Target, a response regulatory domain-containing protein from Pedobacter: MAIGLFLYSFLMERIVIQETDPAVLEVLDISLTEAGFEVHATDHCAPDFLDIIAAKQPHLVVLDFKLSGKEAIEVCNQIKQRFPHLPIIAVSCNYNINQDYERHGFDDYIRKPFDLDLLVKILRKHIPKV

Starting binder, a minibinder of 80 residues: MSEEELDEEEEEEVKKIIRQWLRVLKRVVKRYKEKGASESAIEEVLENLAKQLKDMFKDYDLDDFIKKVYEELMEQLFKQ

Structure prediction before any mutation:
């Protein structure tokens, strides 16, 4: 029976990931694709990010949380307004991300640089298997 | 006080992360080469990641380690 091979793309864990640094984005795209995710990688959020989310129907979104996080927080609010159950993970160099993520509506965070295997575990924690 | 133990164990975990990211970067470089990117474009991608690793790990004083791993990667890329 070959049903698993024919259905693997239907059953894939779908993510949208945004990262402005092209080298970091490429590392994430390759490593997460190799871990079995269907990845949509982008280096920006405007103007079409919510349309991308609607079209791709990801199981979660990963956002780059830079410095003060103002842009990421605004995008997170817009996503949650339109897709209130979609998990959003903040990725940040910011020392204070552990204090900031929850109050701004993010569901989890990871601090850069991160163990790529740990990243996979955090993402899967927020993706229901069923 | 065993702050020295914690620093050594933490440093080894951080080095593991650095090696992991740089090993993935070899596959990034392969993708750029397949697209016909110049050696200088590939070096720029590698330098940008090394810079980001240095920024991320500035509190651990691992710039020399990052530079060493970067140089090993560059050597592997030119050994063909």
């Amino acid at each position: 029976m070959a049903i698993g091979l024919f259905l693997y793309s239907f059953l894939m864990e779908r993510i949208v990931i945004q990262e402005t640094d092209p080298a970091v984005l490429e590392v994430l795209d390759i490593s997460l694709t190799e871990a079995g995710f269907e990845v949509h990688a982008t280096d920006h959020c405007a103007p079409d990010f919510l349309d991308i989310i609607a079209a791709k129907q990801p199981h979660l979104v990963v956002l780059d949380f830079k410095l003060s996080g103002k842009e990421a927080i605004e995008v997170c609010n817009q996503i949650k307004q339109r897709f209130p159950h979609l998990p959003i993970i903040a990725v940040s160099c910011n020392y204070n991300i552990n204090q900031d993520y929850e109050r701004h509506g993010f569901d989890d965070y990871i601090r850069k640089p991160f163990d790529l295997d740990l990243l996979v575990k955090i993402l899967r924690k927020h993706i229901p298997k069923v | 006080m065993s702050e020295e133990e914690l620093d050594e164990e933490e440093e080894e975990e951080v080095k593991k992360i650095i090696r992991q990211w740089l090993r993935v970067l070899k596959r990034v470089v392969k993708r750029y080469k397949e697209k016909g990117a110049s050696e200088s474009a590939i070096e720029e991608v590698l330098e940008n990641l090394a810079k980001q690793l240095k920024d991320m790990f500035k509190d651990y004083d691992l710039d020399d380690f990052i530079k060493k791993v970067y140089e090993e990667l560059m050597e592997q890329l030119f050994k063909q």

The site on the target had a helical part, running from P22 to E34, and a neighbouring stretch from K112 to D117. It combined nonpolar residues (V24, V27, L28, I30, P113, F114, L116) with acidic ones (D21, E26, D29, E34, D115, D117). The binder faced it with its first two helices.

Every structure and every effect on binding described here was computed, and none was measured. Each design was made by mutating the incumbent, the best design up to that point, and was compared with it.

## Design 1: W21R + V28A

W21R + V28A ranked far lower than the starting binder. In helix 1, W21 had rested against target V24, V27, L28, F114 and L116 and hydrogen-bonded to the F114 backbone, while binder V28 had touched target E26, V27 and I30. The mutant could not be placed on the target with confidence. A charge in the nonpolar patch and a smaller side chain nearby could both have contributed.

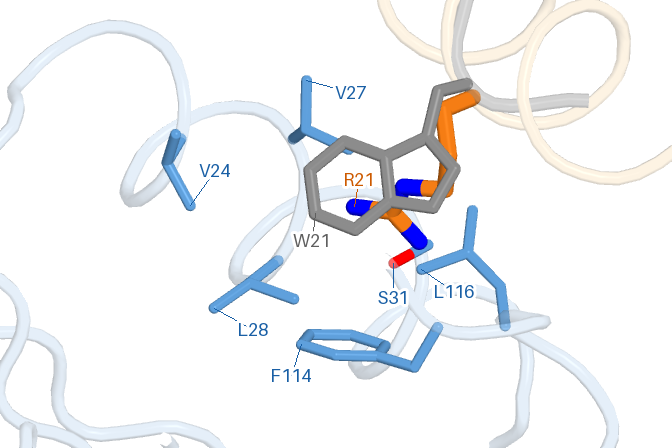
W21R laid onto the earlier pose near target V24, V27, L28, F114 and L116, with the old side chain gray, the new one orange and target residues blue. In every panel, a dashed line is a polar contact in that particular model; some don't hold up in repeat predictions, and the text doesn't count them.

## Design 2: I17N + Q20M + W21I

I17N + Q20M + W21I was predicted to bind far worse, and no reliable complex emerged. Binder I17 had lain against target P113, F114 and D115, and Q20 had hydrogen-bonded to D115 and the L116 backbone. Methionine cannot reproduce those bonds, asparagine is more polar than isoleucine, and isoleucine lacks the ring and NH of W21. The effects could not be separated.

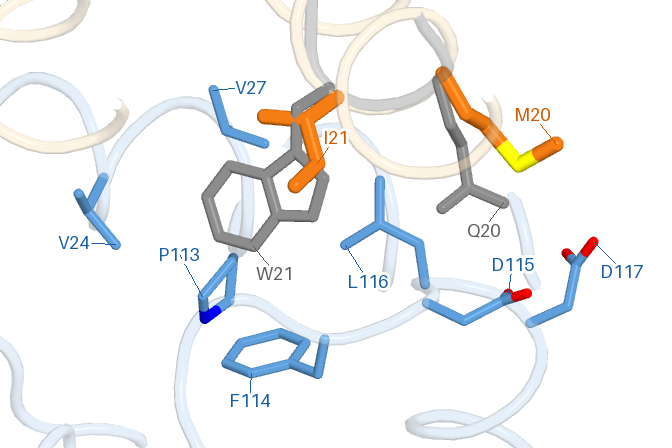
W21I and Q20M laid onto the earlier pose near target V24, V27, F114, D115 and L116.

## Design 3: E13D

E13D left the ranking essentially unchanged. Binder E13, in helix 1, had sat near the like charge of target D115, and the shorter aspartate made no lasting contact with the target. Any repulsion it relieved was apparently minor, and the starting binder remained the incumbent.

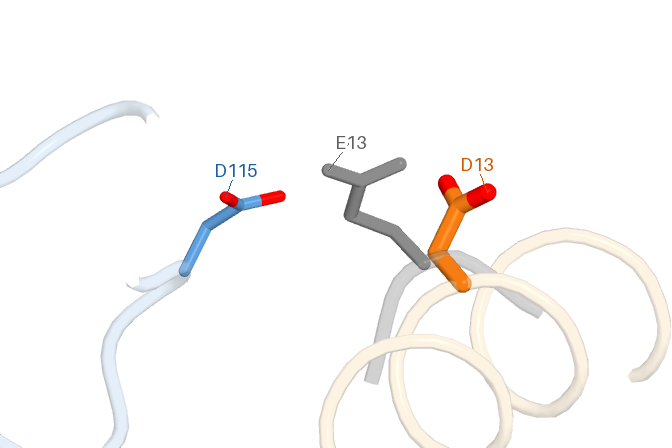
E13D in the binder, shown with target D115.

## Design 4: E13M + L25D

E13M + L25D ranked lower, with an uncertain binding mode. Methionine removed the negative charge near target D115, but aspartate added one to helix 1 in place of a leucine that had only grazed target V27. Since position 13 had tolerated a change, L25D was the likelier cause, perhaps through disturbed packing within the binder, although neither mutation was tested alone.

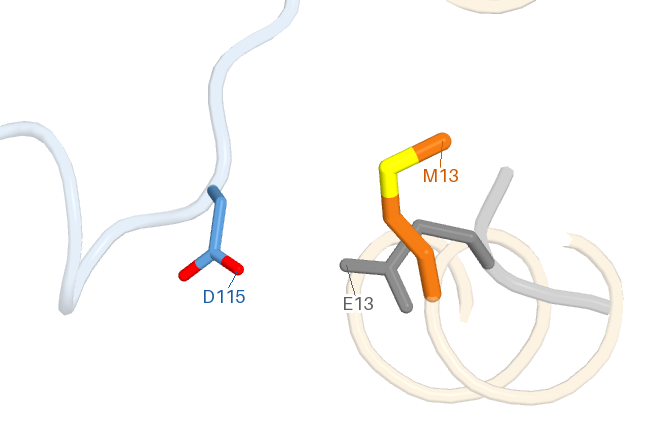
E13M in the binder, shown with target D115.

## Design 5: I17L + F57L

With I17L + F57L, the ranking fell sharply and the model found no dependable pose. Binder I17 had covered target P113, F114 and D115, and F57 in helix 2 had also met P113. Both replacements were nonpolar, which suggested that shape mattered here. Leucine branches differently from isoleucine and lacks the flat aromatic face that suits a proline ring.

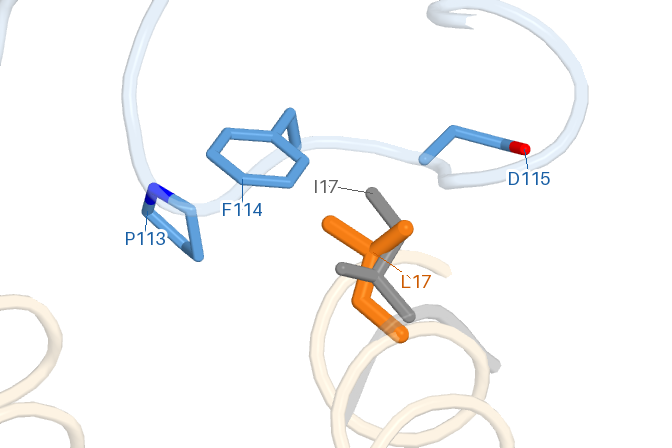
I17L in the binder, shown with target P113, F114 and D115.

## Design 6: V28I

V28I ranked about level with the incumbent. Like valine, the isoleucine lay against target E26, V27 and I30, so the extra carbon seemed to fit without adding anything. Nearby, binder Y32 gained a hydrogen bond to target E26 while binder R31 lost its salt bridge to the same residue. Valine was retained.

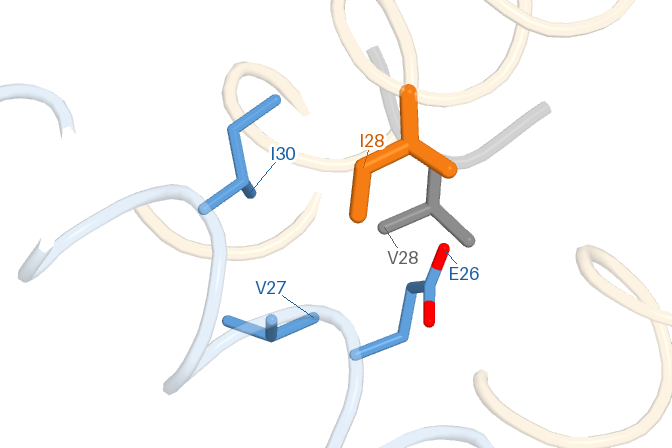
V28I in the binder, shown with target E26, V27 and I30.

## Design 7: R27A + R31M + M56K

R27A + R31M + M56K was predicted to bind much worse and yielded no trustworthy complex. Binder R27 had formed a salt bridge with target E34, and R31 had paired with E26 and D29. Their replacements offered these acids no positive charge. In helix 2, lysine took the place of a methionine that had leaned on target K112 and P113, risking repulsion from K112. Any of these changes might have been costly.

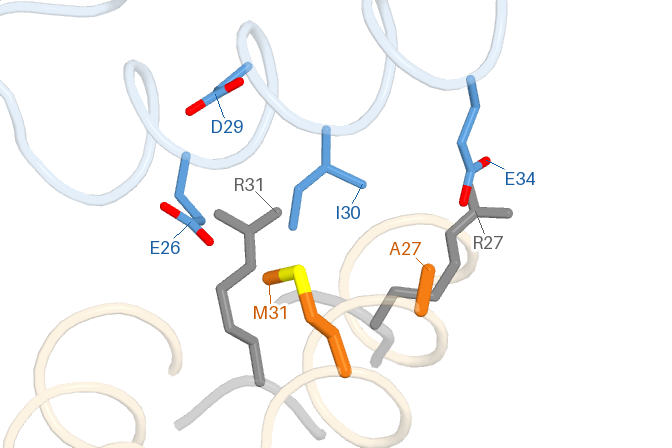
R31M and R27A in the binder, shown with target E26, D29, I30 and E34.

## Design 8: M1P + Q52S

M1P + Q52S ranked higher and became the incumbent. In helix 2, Q52 had pressed against target D21 and V24, whereas the shorter serine hydrogen-bonded to D21. Binder I17 also lost touch with target P113. Position 1 made no stable contact with the target before or after, so the serine hydroxyl was the more plausible source of the gain, though this was not shown separately.

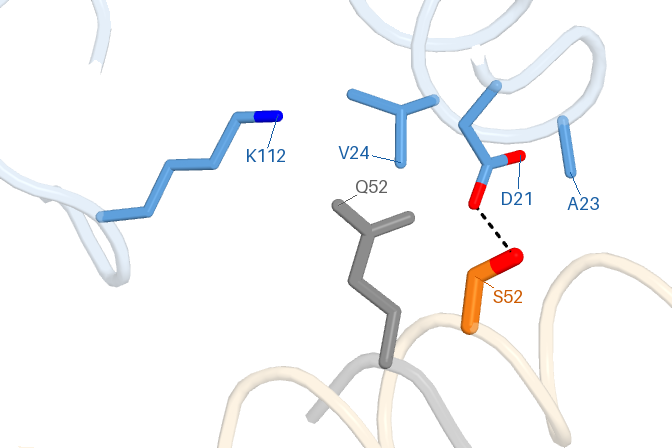
Q52S in the binder, shown with target D21, A23, V24 and K112.

## Design 9: Y32R + N48I

Y32R + N48I made no appreciable difference to the ranking and was not kept. At binder position 32, packing against target E26 gave way to a salt bridge. N48 had just brushed target A23, and isoleucine there reached P22. Binder L49 gained contact with target P22 and E26, and W21 with P113, but S52 lost its bond to D21. The gains and losses may have cancelled.

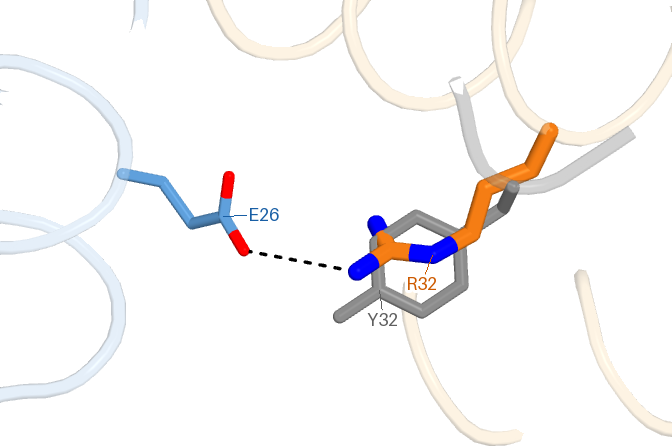
Y32R in the binder, shown with target E26.

## Design 10: Y32W

Y32W was predicted to bind worse. The tyrosine in helix 1 had rested against target E26, and the tryptophan hydrogen-bonded to it instead. An indole NH is a reasonable partner for a carboxylate, so the contacts did not explain the decline. Tyrosine stayed in place.

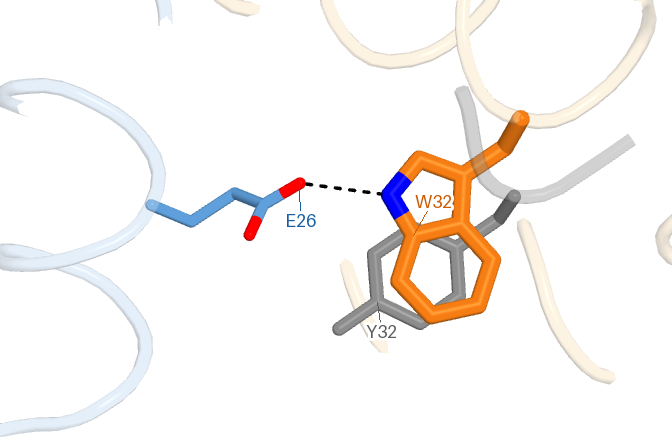
Y32W in the binder, shown with target E26.

## Design 11: W21L + R31I

W21L + R31I ranked far below the incumbent, and its position on the target was unresolved. Leucine kept binder position 21 nonpolar but could neither match the area of tryptophan nor donate its hydrogen bond to the target F114 backbone. Isoleucine at binder position 31 might have suited target I30, but could not replace the arginine's salt bridges to the nearby acids.

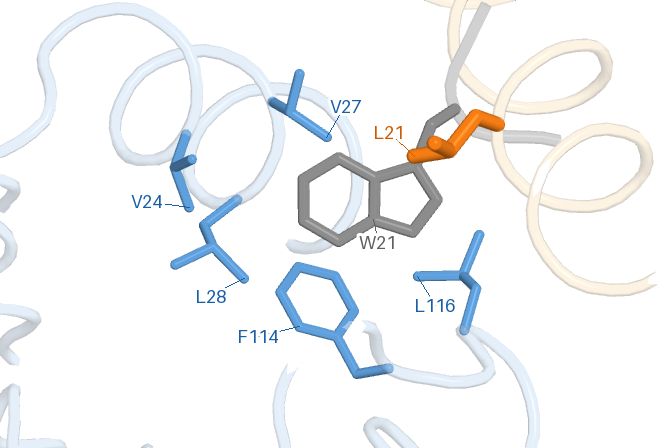
W21L in the binder, shown with target V24, V27, L28, F114 and L116.

## Design 12: K16H

Predicted binding was much the same after K16H. The salt bridge from binder K16 in helix 1 to target D115 became a hydrogen bond from histidine. A polar partner seemed to serve this aspartate about as well as a full charge, and the incumbent stood.

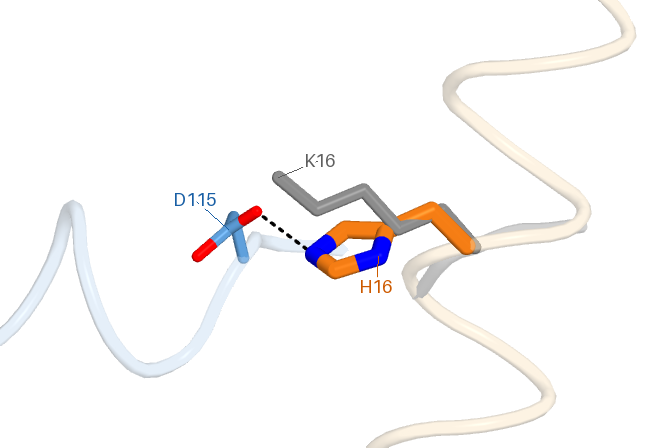
K16H in the binder, shown with target D115.

## Design 13: V24A

V24A ranked higher and was carried forward. Binder V24, in helix 1, had touched target V27 and I30, while alanine touched only V27. The lost contact did not itself account for the gain. The smaller side chain may have let the helices settle together more comfortably, and alanine also favors helix formation more than valine does.

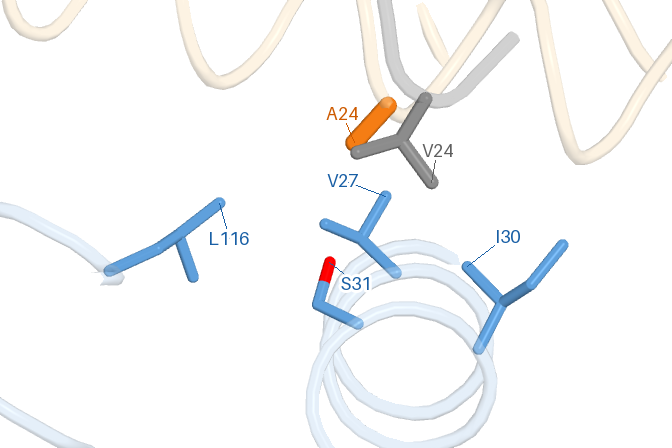
V24A in the binder, shown with target V27, I30, S31 and L116.

## Design 14: V45N + L49H + K67D

V45N + L49H + K67D was predicted to bind better, making it the new incumbent. In helix 2, V45 had by then no persistent target contact, and L49 had lain against target A23. Both N45 and H49 hydrogen-bonded to target E26, with histidine also packing against A23 and E26. Binder R31 gave up its salt bridge to E26, and R27 gained contact with target I30.

Position 67, in helix 3, stayed clear of the target. The new polar partners for E26 offered a likely explanation, but no single mutation could be credited.

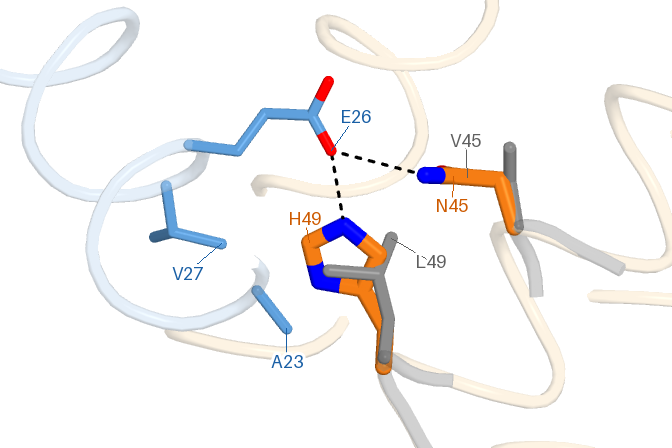
L49H and V45N in the binder, shown with target A23, E26 and V27.

## Design 15: W21F + R27Q + D55E

W21F + R27Q + D55E ranked much lower. Phenylalanine still met target V27, F114 and L116, but lost V24, L28 and the hydrogen bond to the F114 backbone. Glutamine at binder position 27 kept contact with target I30 but not the salt bridge to E34. Position 55 lay outside the interface before and after.

Elsewhere, binder K16 paired with target D115 while Q20 stopped packing against it. The losses at positions 21 and 27 probably dominated, in unknown proportion.

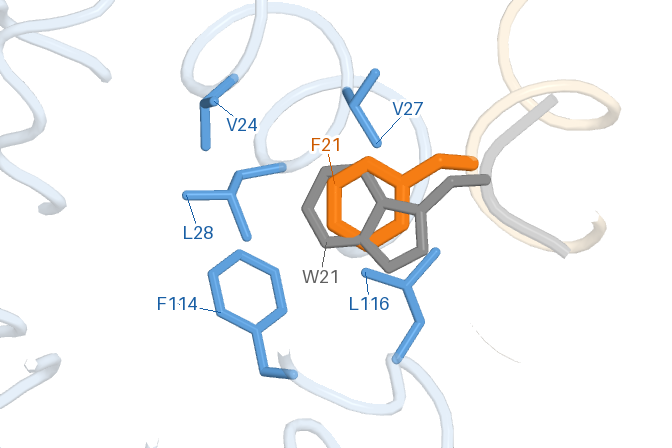
W21F in the binder, shown with target V24, V27, L28, F114 and L116.

## Design 16: Y32W + I66L

Y32W + I66L ranked higher and replaced the incumbent. Binder W32 both packed against and hydrogen-bonded to target E26, as the tyrosine now did, and position 66 in helix 3 did not engage the target. Binder H49 gained contact with target P22 and A24 with V27, and the K16 salt bridge to D115 was present. Binder N45 lost its bond to E26, H49 its packing on E26, and R27 its contact with I30.

Y32W alone had ranked lower in design 10. The difference could have come from I66L or from the mutations adopted in between, including those around target E26.

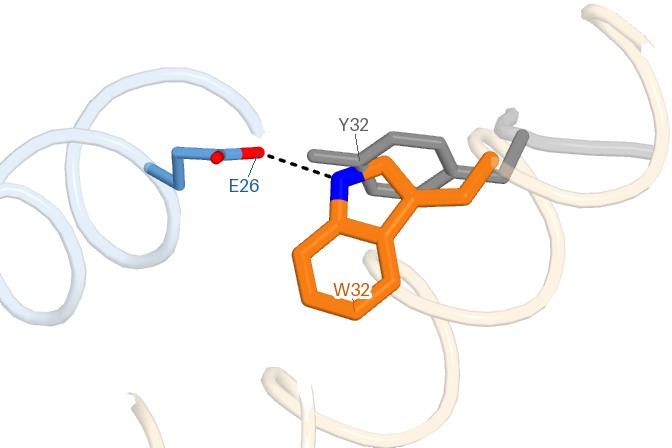
Y32W in the binder, shown with target E26.

## Design 17: K16H

K16H ranked on a par with the updated incumbent. As in design 12, histidine exchanged the salt bridge to target D115 for a hydrogen bond. The agreement across two backgrounds suggested that binder position 16 accepted either interaction. Lysine was kept.

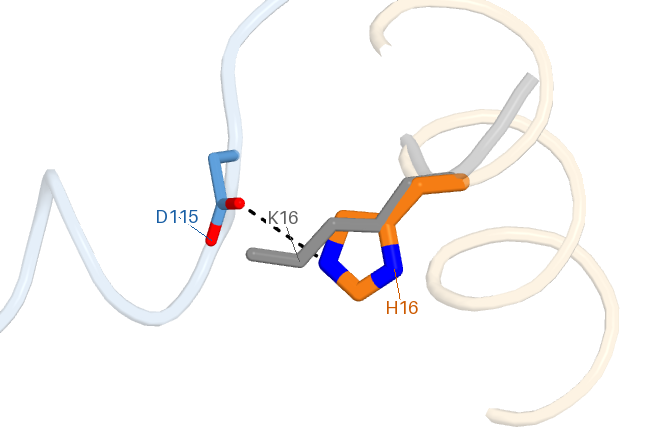
K16H in the binder, shown with target D115.

## Design 18: R31Y + L53P

For R31Y + L53P, predicted binding was far worse, with no well-defined complex. In the incumbent, binder R31 had again formed a salt bridge with target E26 and lain along I30, and tyrosine removed its charge. Binder L53 had touched target A23. Proline lacks a backbone NH and may have distorted helix 2, so the loss could not be assigned to position 31 alone.

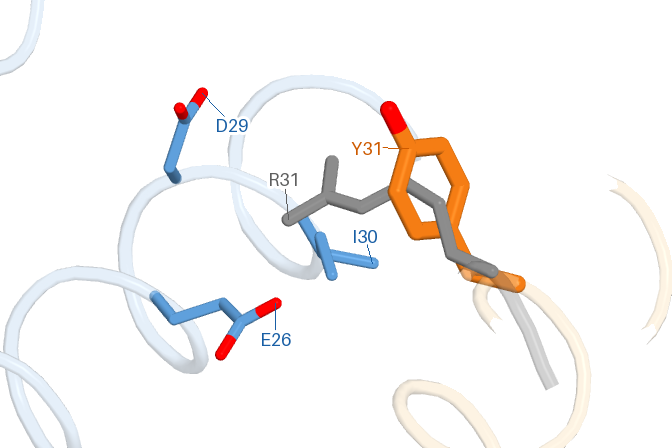
R31Y in the binder, shown with target E26, D29 and I30.

## Design 19: I17P + R31E + M56I

I17P + R31E + M56I ranked far lower. Binder P17 still touched target F114 and D115, but Q20 lost its hydrogen bond to D115 and W21 its bond to the F114 backbone, consistent with proline disturbing helix 1. Glutamate at binder position 31 lost the salt bridge to target E26, brought a like charge to that area and only skimmed I30.

Binder I56 kept contact with target P113 but not K112, and H49 left P22. New contacts from binder K16 to target D117 and from R27 to I30 evidently did not compensate.

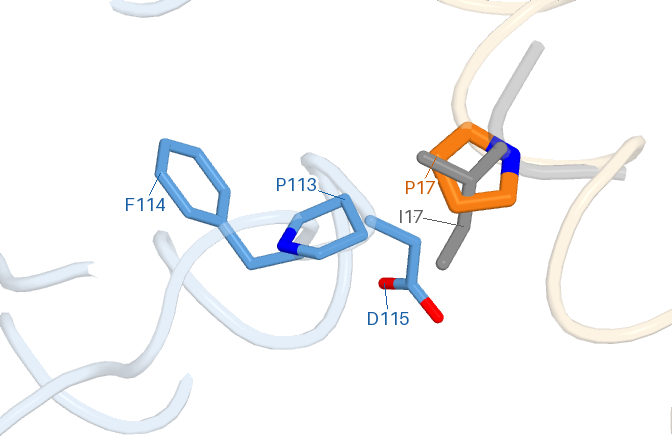
I17P in the binder, shown with target P113, F114 and D115.

## The resulting binder

Design 16 was the best overall: PSEEELDEEEEEEVKKIIRQWLRALKRVVKRWKEKGASESAIEENLENHAKSLKDMFKDYDLDDFLDKVYEELMEQLFKQ

It carried M1P + V24A + Y32W + V45N + L49H + Q52S + I66L + K67D. It ranked far higher than the starting binder, and its interface was predicted with confidence.

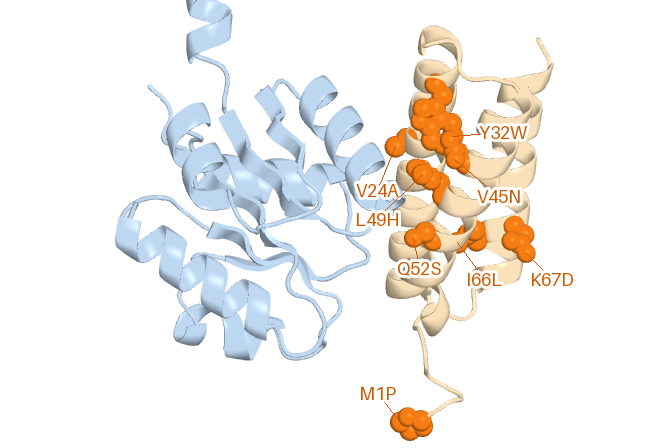
The whole final complex, with the target pale blue, the binder pale orange and side chains that differ from the start as orange spheres.

## What the target wanted

The predictions favored a large aromatic side chain with a hydrogen-bond donor at binder position 21, where tryptophan covered the target's nonpolar patch and bonded to the F114 backbone. Every design that replaced it ranked far lower, although each carried other mutations too. Around it, the best design used I17 against target F114 and D115, Q20 as a polar partner for D115, D117 and the L116 backbone, and M56, F57 and Y60 against P113. Facing target V27, alanine was preferred to valine at binder position 24, while position 28 accepted valine or isoleucine.

At the acidic rim, the predictions favored positive charges and hydrogen-bond donors. Binder R27 paired with target E34, R31, W32 and H49 surrounded E26, S52 met D21, and either lysine or histidine at position 16 served D115. The value of W32 depended on the rest of the sequence.

The changes to avoid, judging from mutations tested in combination, were replacing W21, removing or reversing the charges of binder R27 and R31, reshaping the nonpolar residues that faced target P113 and F114, and putting aspartate at binder position 25 or proline within either contacting helix.